# Antibody Fv substitutions against a Streptococcus mitis mobile element protein

Target, a mobile element protein from Streptococcus mitis: MLDRFHIVQHMSRAMSCVRVQIMNQFHRKSHEYKAIKRYWKLIQQDSRKLSDKRFYRPTFRMHLANKEILDKLLSYSEDLKHHYHLYDSCFFTFRIRNRINFSGSLRTI

Starting Fv, numbered sequentially along each chain: VH: QVQLVQSGAEVKKPGASVKVSCKASGYIFTDSVIHWVRQAPGQRLEWMGWIDVKNGQTRYSQKFQDRVTITRDTSTTTAYMELSSLRSEDTAVYYCALESLEDDVGGLAIWGQGTMVTVSS VL: DIVMTQSPDSLAVSLGERATINCKSSQSLLEPDTDKNYLAWYQQKPGQPPNLLIYWASSRYSGVPDRFSGSGSGTDFTLTISSLQAEDVAVYYCHQSVSAEQTFGGGTKVEIK

Predicted complex (target, then binder):
Amino acid sequence: MLDRFHIVQHMSRAMSCVRVQIMNQFHRKSHEYKAIKRYWKLIQQDSRKLSDKRFYRPTFRMHLANKEILDKLLSYSEDLKHHYHLYDSCFFTFRIRNRINFSGSLRTI
Amino acid sequence: QVQLVQSGAEVKKPGASVKVSCKASGYIFTDSVIHWVRQAPGQRLEWMGWIDVKNGQTRYSQKFQDRVTITRDTSTTTAYMELSSLRSEDTAVYYCALESLEDDVGGLAIWGQGTMVTVSS
Amino acid sequence: DIVMTQSPDSLAVSLGERATINCKSSQSLLEPDTDKNYLAWYQQKPGQPPNLLIYWASSRYSGVPDRFSGSGSGTDFTLTISSLQAEDVAVYYCHQSVSAEQTFGGGTKVEIK
Repeated sequence: MLDRFHIVQHMSRAMSCVRVQIMNQFHRKSHEYKAIKRYWKLIQQDSRKLSDKRFYRPTFRMHLANKEILDKLLSYSEDLKHHYHLYDSCFFTFRIRNRINFSGSLRTI
Repeated sequence: QVQLVQSGAEVKKPGASVKVSCKASGYIFTDSVIHWVRQAPGQRLEWMGWIDVKNGQTRYSQKFQDRVTITRDTSTTTAYMELSSLRSEDTAVYYCALESLEDDVGGLAIWGQGTMVTVSS
Repeated sequence: DIVMTQSPDSLAVSLGERATINCKSSQSLLEPDTDKNYLAWYQQKPGQPPNLLIYWASSRYSGVPDRFSGSGSGTDFTLTISSLQAEDVAVYYCHQSVSAEQTFGGGTKVEIK
């Protein structure tokens, strides 16, 4: 049986592979490719831990928070959005199990 | 070959306006972001602003925001910088510069030859 | 505004010797949550426009000789000319584009001793 730490590592590796596969569907000179490559860490984080503090982002030429950047990245590909939501929902499942010792699973969604 | 060619030197009186042109060639003009940078004699380089040629979006330095207008004409592949209400301290060489067109390269890769603008009574 | 401070203002270096130019910014030039420092180095000779040497702190632009190298991150950056040549006599400027208001350093004049 994998402990919680090892499960999170496996999830992160899988999400990284999906991200790279989807990124490579874009032309290497495209904005989408560049943005996904530079901001890869946001796609591998729990959405609830992302800051809402805005900074100027030269990559986008806009003032954006990490939450807004993630939304932009996910808007580039419905496939990326779908896989990220599955990935992100796993963090919610582990959070509930840790807080209330919940035996039920939300994995069926 | 990528090239930026600017209009010729200008002499202006205080209070007038100047419009400097920057003709681009050798690449797809709408792929570019063009900056304007000036340099007074013996002074540092001073950033004035940029234009995204594709959508016409501009960003201006706060110092020049009330007096500078940057435009482009895609049919002639030309960018323009207009500076109004000229003063003697606006005497400088004005450069247009092109952001690198390569995806893994930054910085202002290609520069125009510069346009001397002299403001004197 | 991010203030860019270069040192020294000028330096004289013997042919074939190392020239070191420093640039310090008042704020970090790292785009948050990326590994990109938006710091560039330009060379300017009298009567000429600037020429791009280094972008993103340490990446050498195409056609720039190997003797030019950039290093540093955050607020402290260095341009090094490993073996000064006669054609390297110029003024060198650092430039930041991490903020919406872009700024240049005051320049460093490099001369032959």

All structures and binding outcomes described here were computed predictions, not measurements.

## CDR-H1, CDR-H2 and CDR-L1

In trial 1, heavy-chain V33I/R59I left the modelled interface essentially unchanged. Ile33 lay against target Arg61 as valine had. Heavy-chain Arg59 had only grazed target Tyr56 and Arg61, and isoleucine still brushed Tyr56, so little was exchanged. Neither substitution was kept.

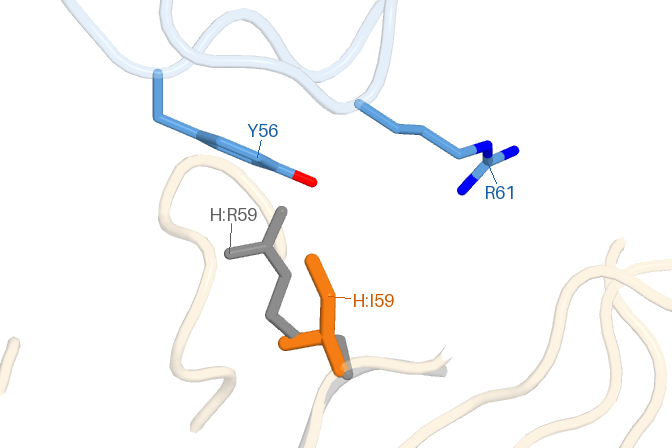
Heavy-chain R59I near target Tyr56 and Arg61, with the old side chain gray, the new one orange and target residues blue. Here and below, any dashes link polar atoms that lie close in one sampled model; only those that persist from model to model count as bonds in the text.

With light-chain E31F/T34W in trial 2, the modelled interface deteriorated sharply, and no reliable pose emerged. Glu31 had hydrogen-bonded to target Tyr39 and Thr59, while Thr34 had rested against target Arg38 and Tyr39. Phenylalanine cannot make those hydrogen bonds and tryptophan may have been too bulky, but their effects were not separated.

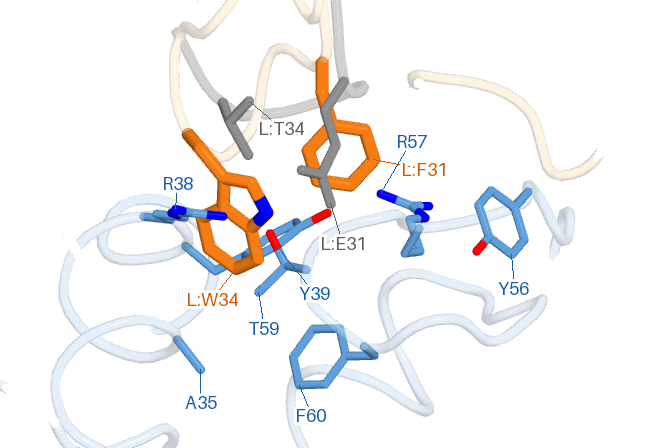
Light-chain E31F/T34W, overlaid on the earlier design's pose, near target Arg38, Tyr39, Arg57 and Thr59.

Trial 3 combined heavy-chain W50Q with light-chain Y38Q, and the modelled interface deteriorated. Gln50 hardly reached target Arg61, against which tryptophan had packed. Gln38 still met target Pro58 but lacked the tyrosine's hydrogen bonds to target Arg38 and Thr59. Light-chain Asp33 also lost its hydrogen bond to target Asn66. Removing either aromatic side chain could have been responsible.

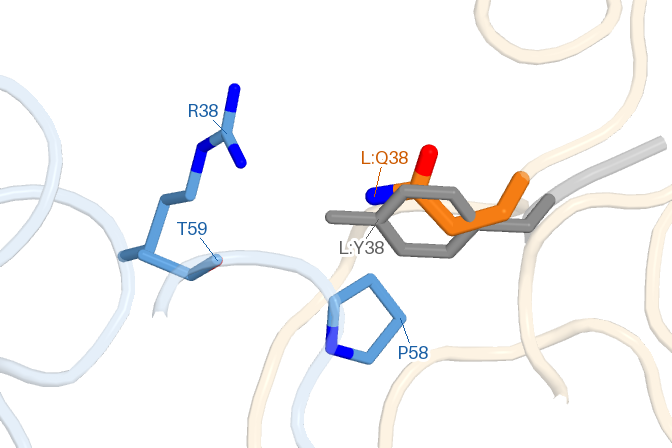
Light-chain Y38Q beside target Arg38, Pro58 and Thr59.

Light-chain P32L, in trial 4, improved the modelled interface and became the running best. Proline had contacted target Phe55 and made a backbone hydrogen bond to target Arg57, whereas leucine merely skimmed target Lys41. Light-chain Glu31 gave up some packing and its bond to the target Thr59 backbone but formed a salt bridge with Arg57. Further salt bridges joined light-chain Asp35 to Lys41 and heavy-chain Asp104 to target Lys37. Removing the rigid proline may have let the loop settle with its acids better placed.

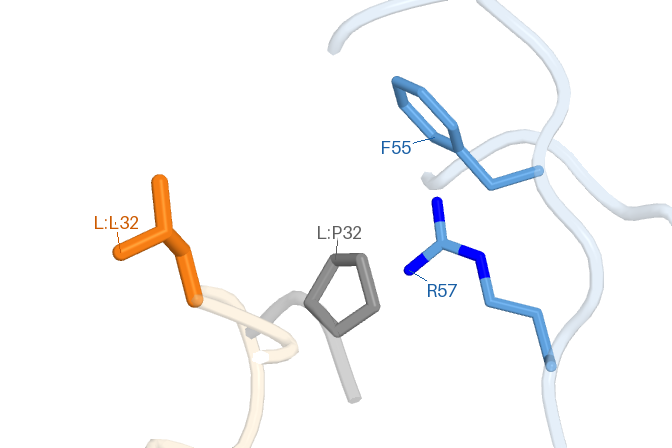
Light-chain P32L with target Phe55 and Arg57.

## The light-chain loops and the acids of CDR-H3

The pairing of heavy-chain D104Y and light-chain D33S in trial 5 made the modelled interface deteriorate. Tyr104 traded the salt bridge with target Lys37 for a hydrogen bond and packing. Ser33 kept contact with target Tyr39 and Asn66 but offered target Arg57 only a hydrogen bond. Neutral groups seemed poorer partners for this basic surface, although either substitution might have dominated.

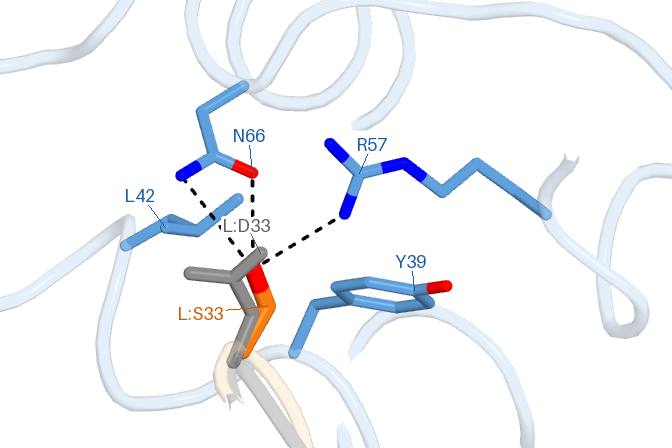
Light-chain D33S among target Tyr39, Leu42, Arg57 and Asn66.

Trial 6 introduced heavy-chain E99D and light-chain D33N; the modelled interface deteriorated severely, leaving the pose uncertain. Glu99 had formed a salt bridge with target Arg61, and Asp33 with target Arg57. Shortening the first acid and neutralizing the second could each have disrupted a charge pair.

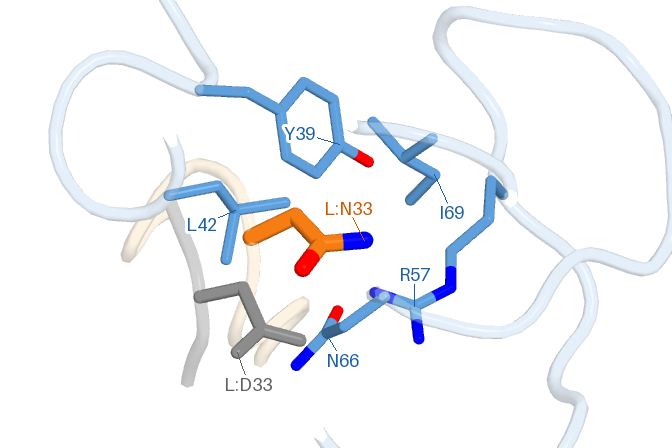
Light-chain D33N, overlaid on the earlier design's pose, near target Tyr39, Arg57 and Asn66.

After light-chain T34W/S97Q in trial 7, the modelled interface deteriorated greatly, again without a dependable pose. Thr34 had sat against target Arg38 and Tyr39, whereas Ser97 had scarcely met target Pro58. The same result in trial 2 pointed toward crowding by tryptophan, though T34W was never tested alone.

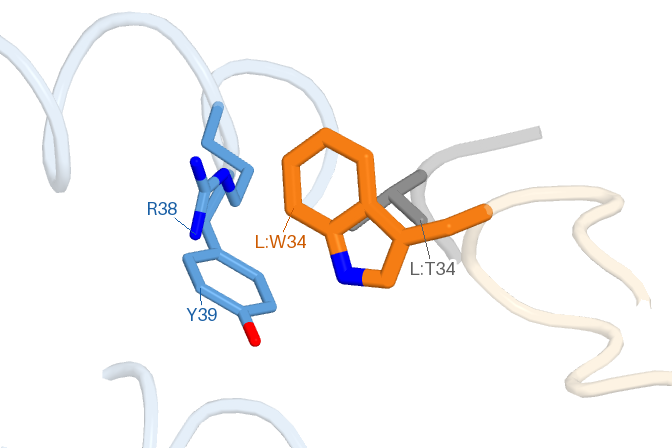
Light-chain T34W beside target Arg38 and Tyr39.

In trial 8, light-chain D33Q by itself caused the modelled interface to deteriorate. Glutamine lay against target Tyr39 and Asn66 but lost the salt bridge to target Arg57 and the hydrogen bond to Asn66. Together with the serine and asparagine variants, this suggested that the position needed a negative charge.

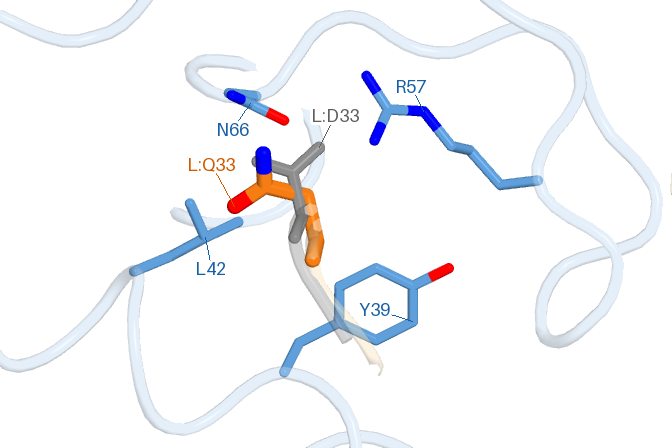
Light-chain D33Q among target Tyr39, Leu42, Arg57 and Asn66.

## CDR-L3 and neighbouring loops

Light-chain V98W made no appreciable difference to the modelled interface in trial 9 and was not retained. Valine had been marginally in touch with target Tyr56 and Pro58, while tryptophan packed against target Phe55 and Pro58. The salt bridge from heavy-chain Asp104 to target Lys37 disappeared, perhaps offsetting the added contact.

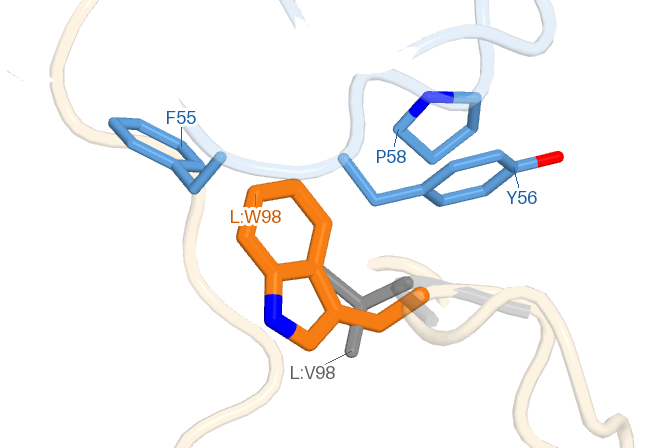
Light-chain V98W near target Phe55, Tyr56 and Pro58.

Trial 10 tested heavy-chain L101F, and the modelled interface held steady. Leucine had lightly brushed target Lys29 and Lys34, and phenylalanine leaned more fully on Lys29. Contact with a flexible lysine in a target loop apparently added little, and leucine stayed.

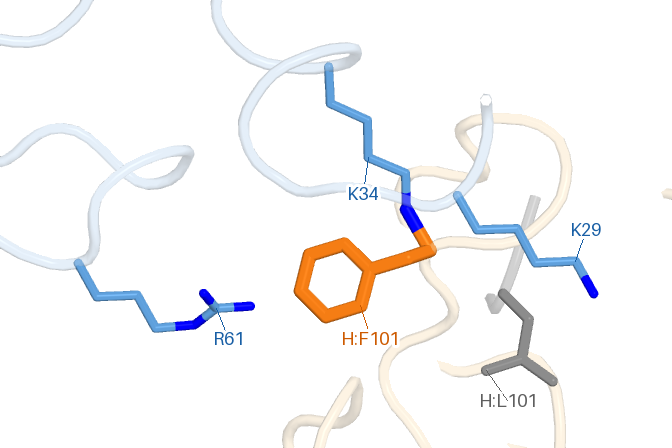
Heavy-chain L101F near target Lys29, Lys34 and Arg61.

With light-chain D33E/A100P in trial 11, the modelled interface improved, and both substitutions entered the running best. Glu33 preserved the aspartate's contacts with target Tyr39, Arg57 and Asn66 and added packing against Asn66. Pro100 met target Tyr56 as alanine had. Glutamate's success in this pair, where the similarly sized glutamine had fared poorly, fitted a need for charge, although proline may also have helped by stiffening CDR-L3.

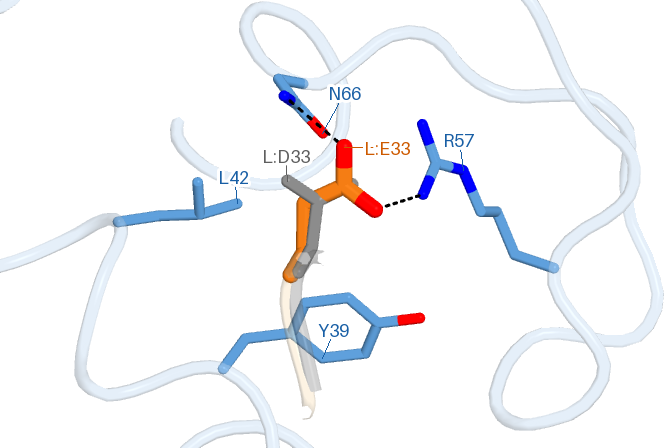
Light-chain D33E among target Tyr39, Leu42, Arg57 and Asn66.

## CDR-H3 and its surroundings

Heavy-chain D52L/D103F, in trial 12, made the modelled interface deteriorate markedly, and the Fv could not be placed with confidence. In the running best, Asp103 had formed a salt bridge with target Arg28, while Asp52 had no consistent target contact. Losing that bridge, reducing the overall negative charge or disturbing CDR-H2 were all possible causes.

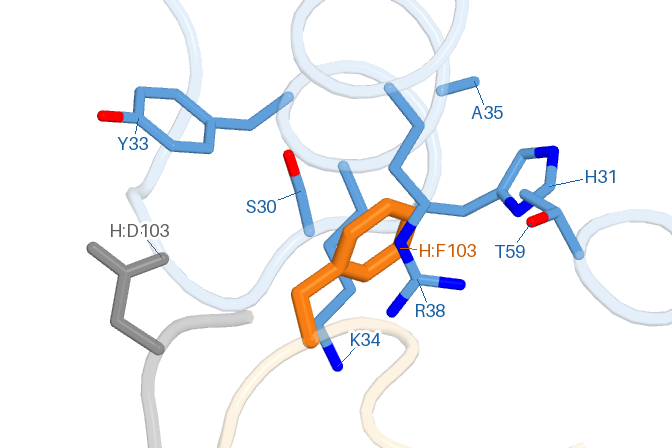
Heavy-chain D103F, overlaid on the earlier design's pose, near target His31, Lys34 and Arg38.

In trial 13, heavy-chain D104P with light-chain P100V left the modelled interface about level, and neither was adopted. Proline gave up the aspartate's salt bridges to target Lys37 and Arg38, while Val100 maintained contact with target Tyr56. A new backbone hydrogen bond from heavy-chain Leu101 to target Lys34, and packing of light-chain Trp56 against Arg38, may have compensated.

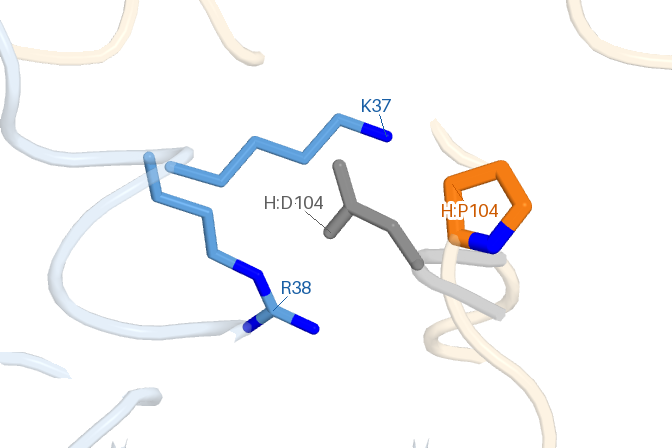
Heavy-chain D104P near target Lys37 and Arg38.

The substitution in trial 14, light-chain V98A, had little effect on the modelled interface and was set aside. Like valine, alanine only skirted target Tyr56 and Pro58, and heavy-chain Asp104 lost contact with target Lys37. Since tryptophan had also been neutral, size at light-chain position 98 appeared unimportant.

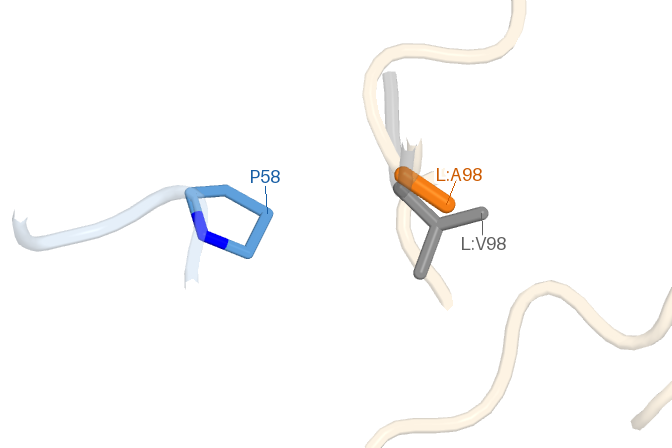
Light-chain V98A beside target Pro58.

Trial 15 joined heavy-chain D103F to light-chain L32E; the modelled interface improved, giving a new running best. Phe103 lost the salt bridge to target Arg28 and only grazed target Arg38, while Glu32, like leucine, hardly met target Lys41. The gains lay elsewhere in the heavy chain: Leu101 made a backbone hydrogen bond to target Lys34, Asp104 switched from target Lys37 to Lys34, and Val105 packed against target Pro58. CDR-H3 seemed to have resettled, and Glu32 may have suited the basic surroundings, but neither substitution could be credited alone. D103F was evidently tolerable here, which cast suspicion on D52L or the combined charge loss in trial 12.

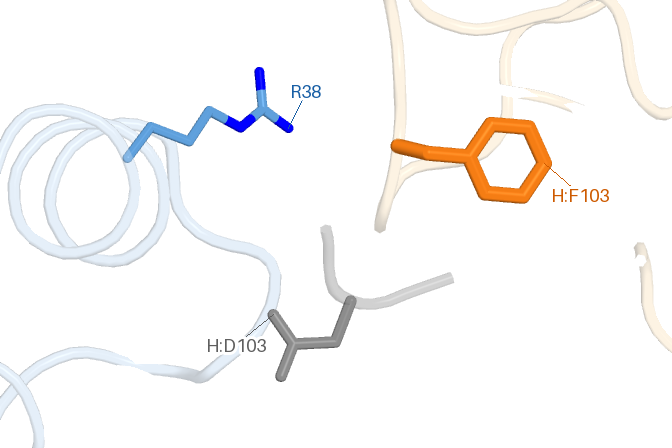
Heavy-chain D103F near target Arg38, with the old binder overlaid on the new pose.

With heavy-chain V105I and light-chain Y38F in trial 16, the modelled interface deteriorated. Ile105 lost valine's contact with target Pro58 and only brushed target Arg38, whereas Phe38 met Pro58 as tyrosine had. Heavy-chain Leu101 and Asp104 lost their bonds to target Lys34. The larger isoleucine may have displaced CDR-H3, but an effect of the missing tyrosine hydroxyl could not be excluded.

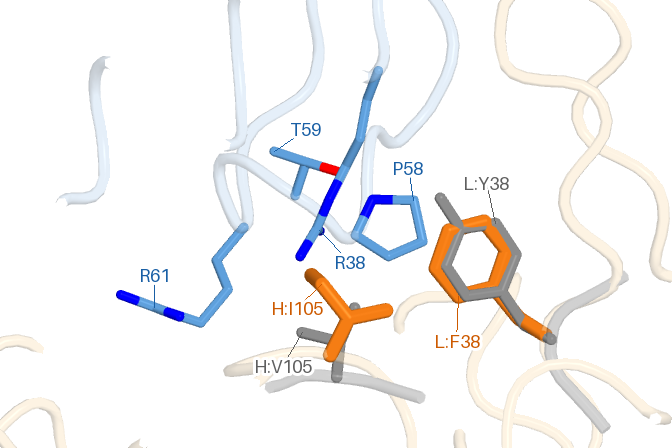
Heavy-chain V105I and light-chain Y38F near target Arg38, Pro58, Thr59 and Arg61.

## The interface as a whole

The best design came from trial 15 and carried heavy-chain D103F and light-chain P32E/D33E/A100P. Its modelled interface was confidently predicted and greatly improved over the start.

Its sequence: VH: QVQLVQSGAEVKKPGASVKVSCKASGYIFTDSVIHWVRQAPGQRLEWMGWIDVKNGQTRYSQKFQDRVTITRDTSTTTAYMELSSLRSEDTAVYYCALESLEFDVGGLAIWGQGTMVTVSS VL: DIVMTQSPDSLAVSLGERATINCKSSQSLLEEETDKNYLAWYQQKPGQPPNLLIYWASSRYSGVPDRFSGSGSGTDFTLTISSLQAEDVAVYYCHQSVSPEQTFGGGTKVEIK

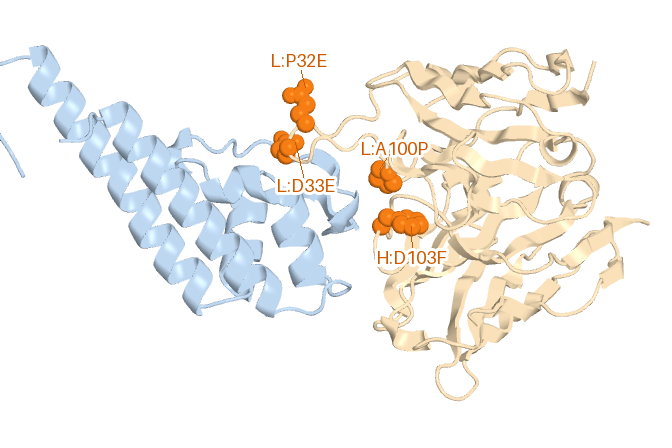
The final complex, with the target pale blue, the binder pale orange and side chains that differ from the start as orange spheres.

Overall, the predictions favored acids facing the target's basic residues: light-chain Glu31 and Glu33 at Arg57, light-chain Asp35 at Lys41, heavy-chain Glu99 at Arg61, and heavy-chain Asp104 at Lys34 and Arg38. The evidence for charge was clearest at light-chain position 33, whereas Asp104 proved replaceable in one combination. Leucine or glutamate, rather than proline, was favored at light-chain position 32.

Around these charges, the favored designs kept aromatic packing from heavy-chain Trp50 on target Arg61 and light-chain Tyr38 on target Pro58. They also kept compact side chains at light-chain Thr34, against target Arg38 and Tyr39, and at heavy-chain Val105, against Pro58. Extra bulk at light-chain position 98 or heavy-chain position 101 brought no predicted benefit. The predictions argued against neutralizing light-chain position 33 and, on evidence from paired substitutions only, against removing those aromatics, enlarging those compact residues, or altering light-chain Glu31 or heavy-chain Asp52 or Glu99.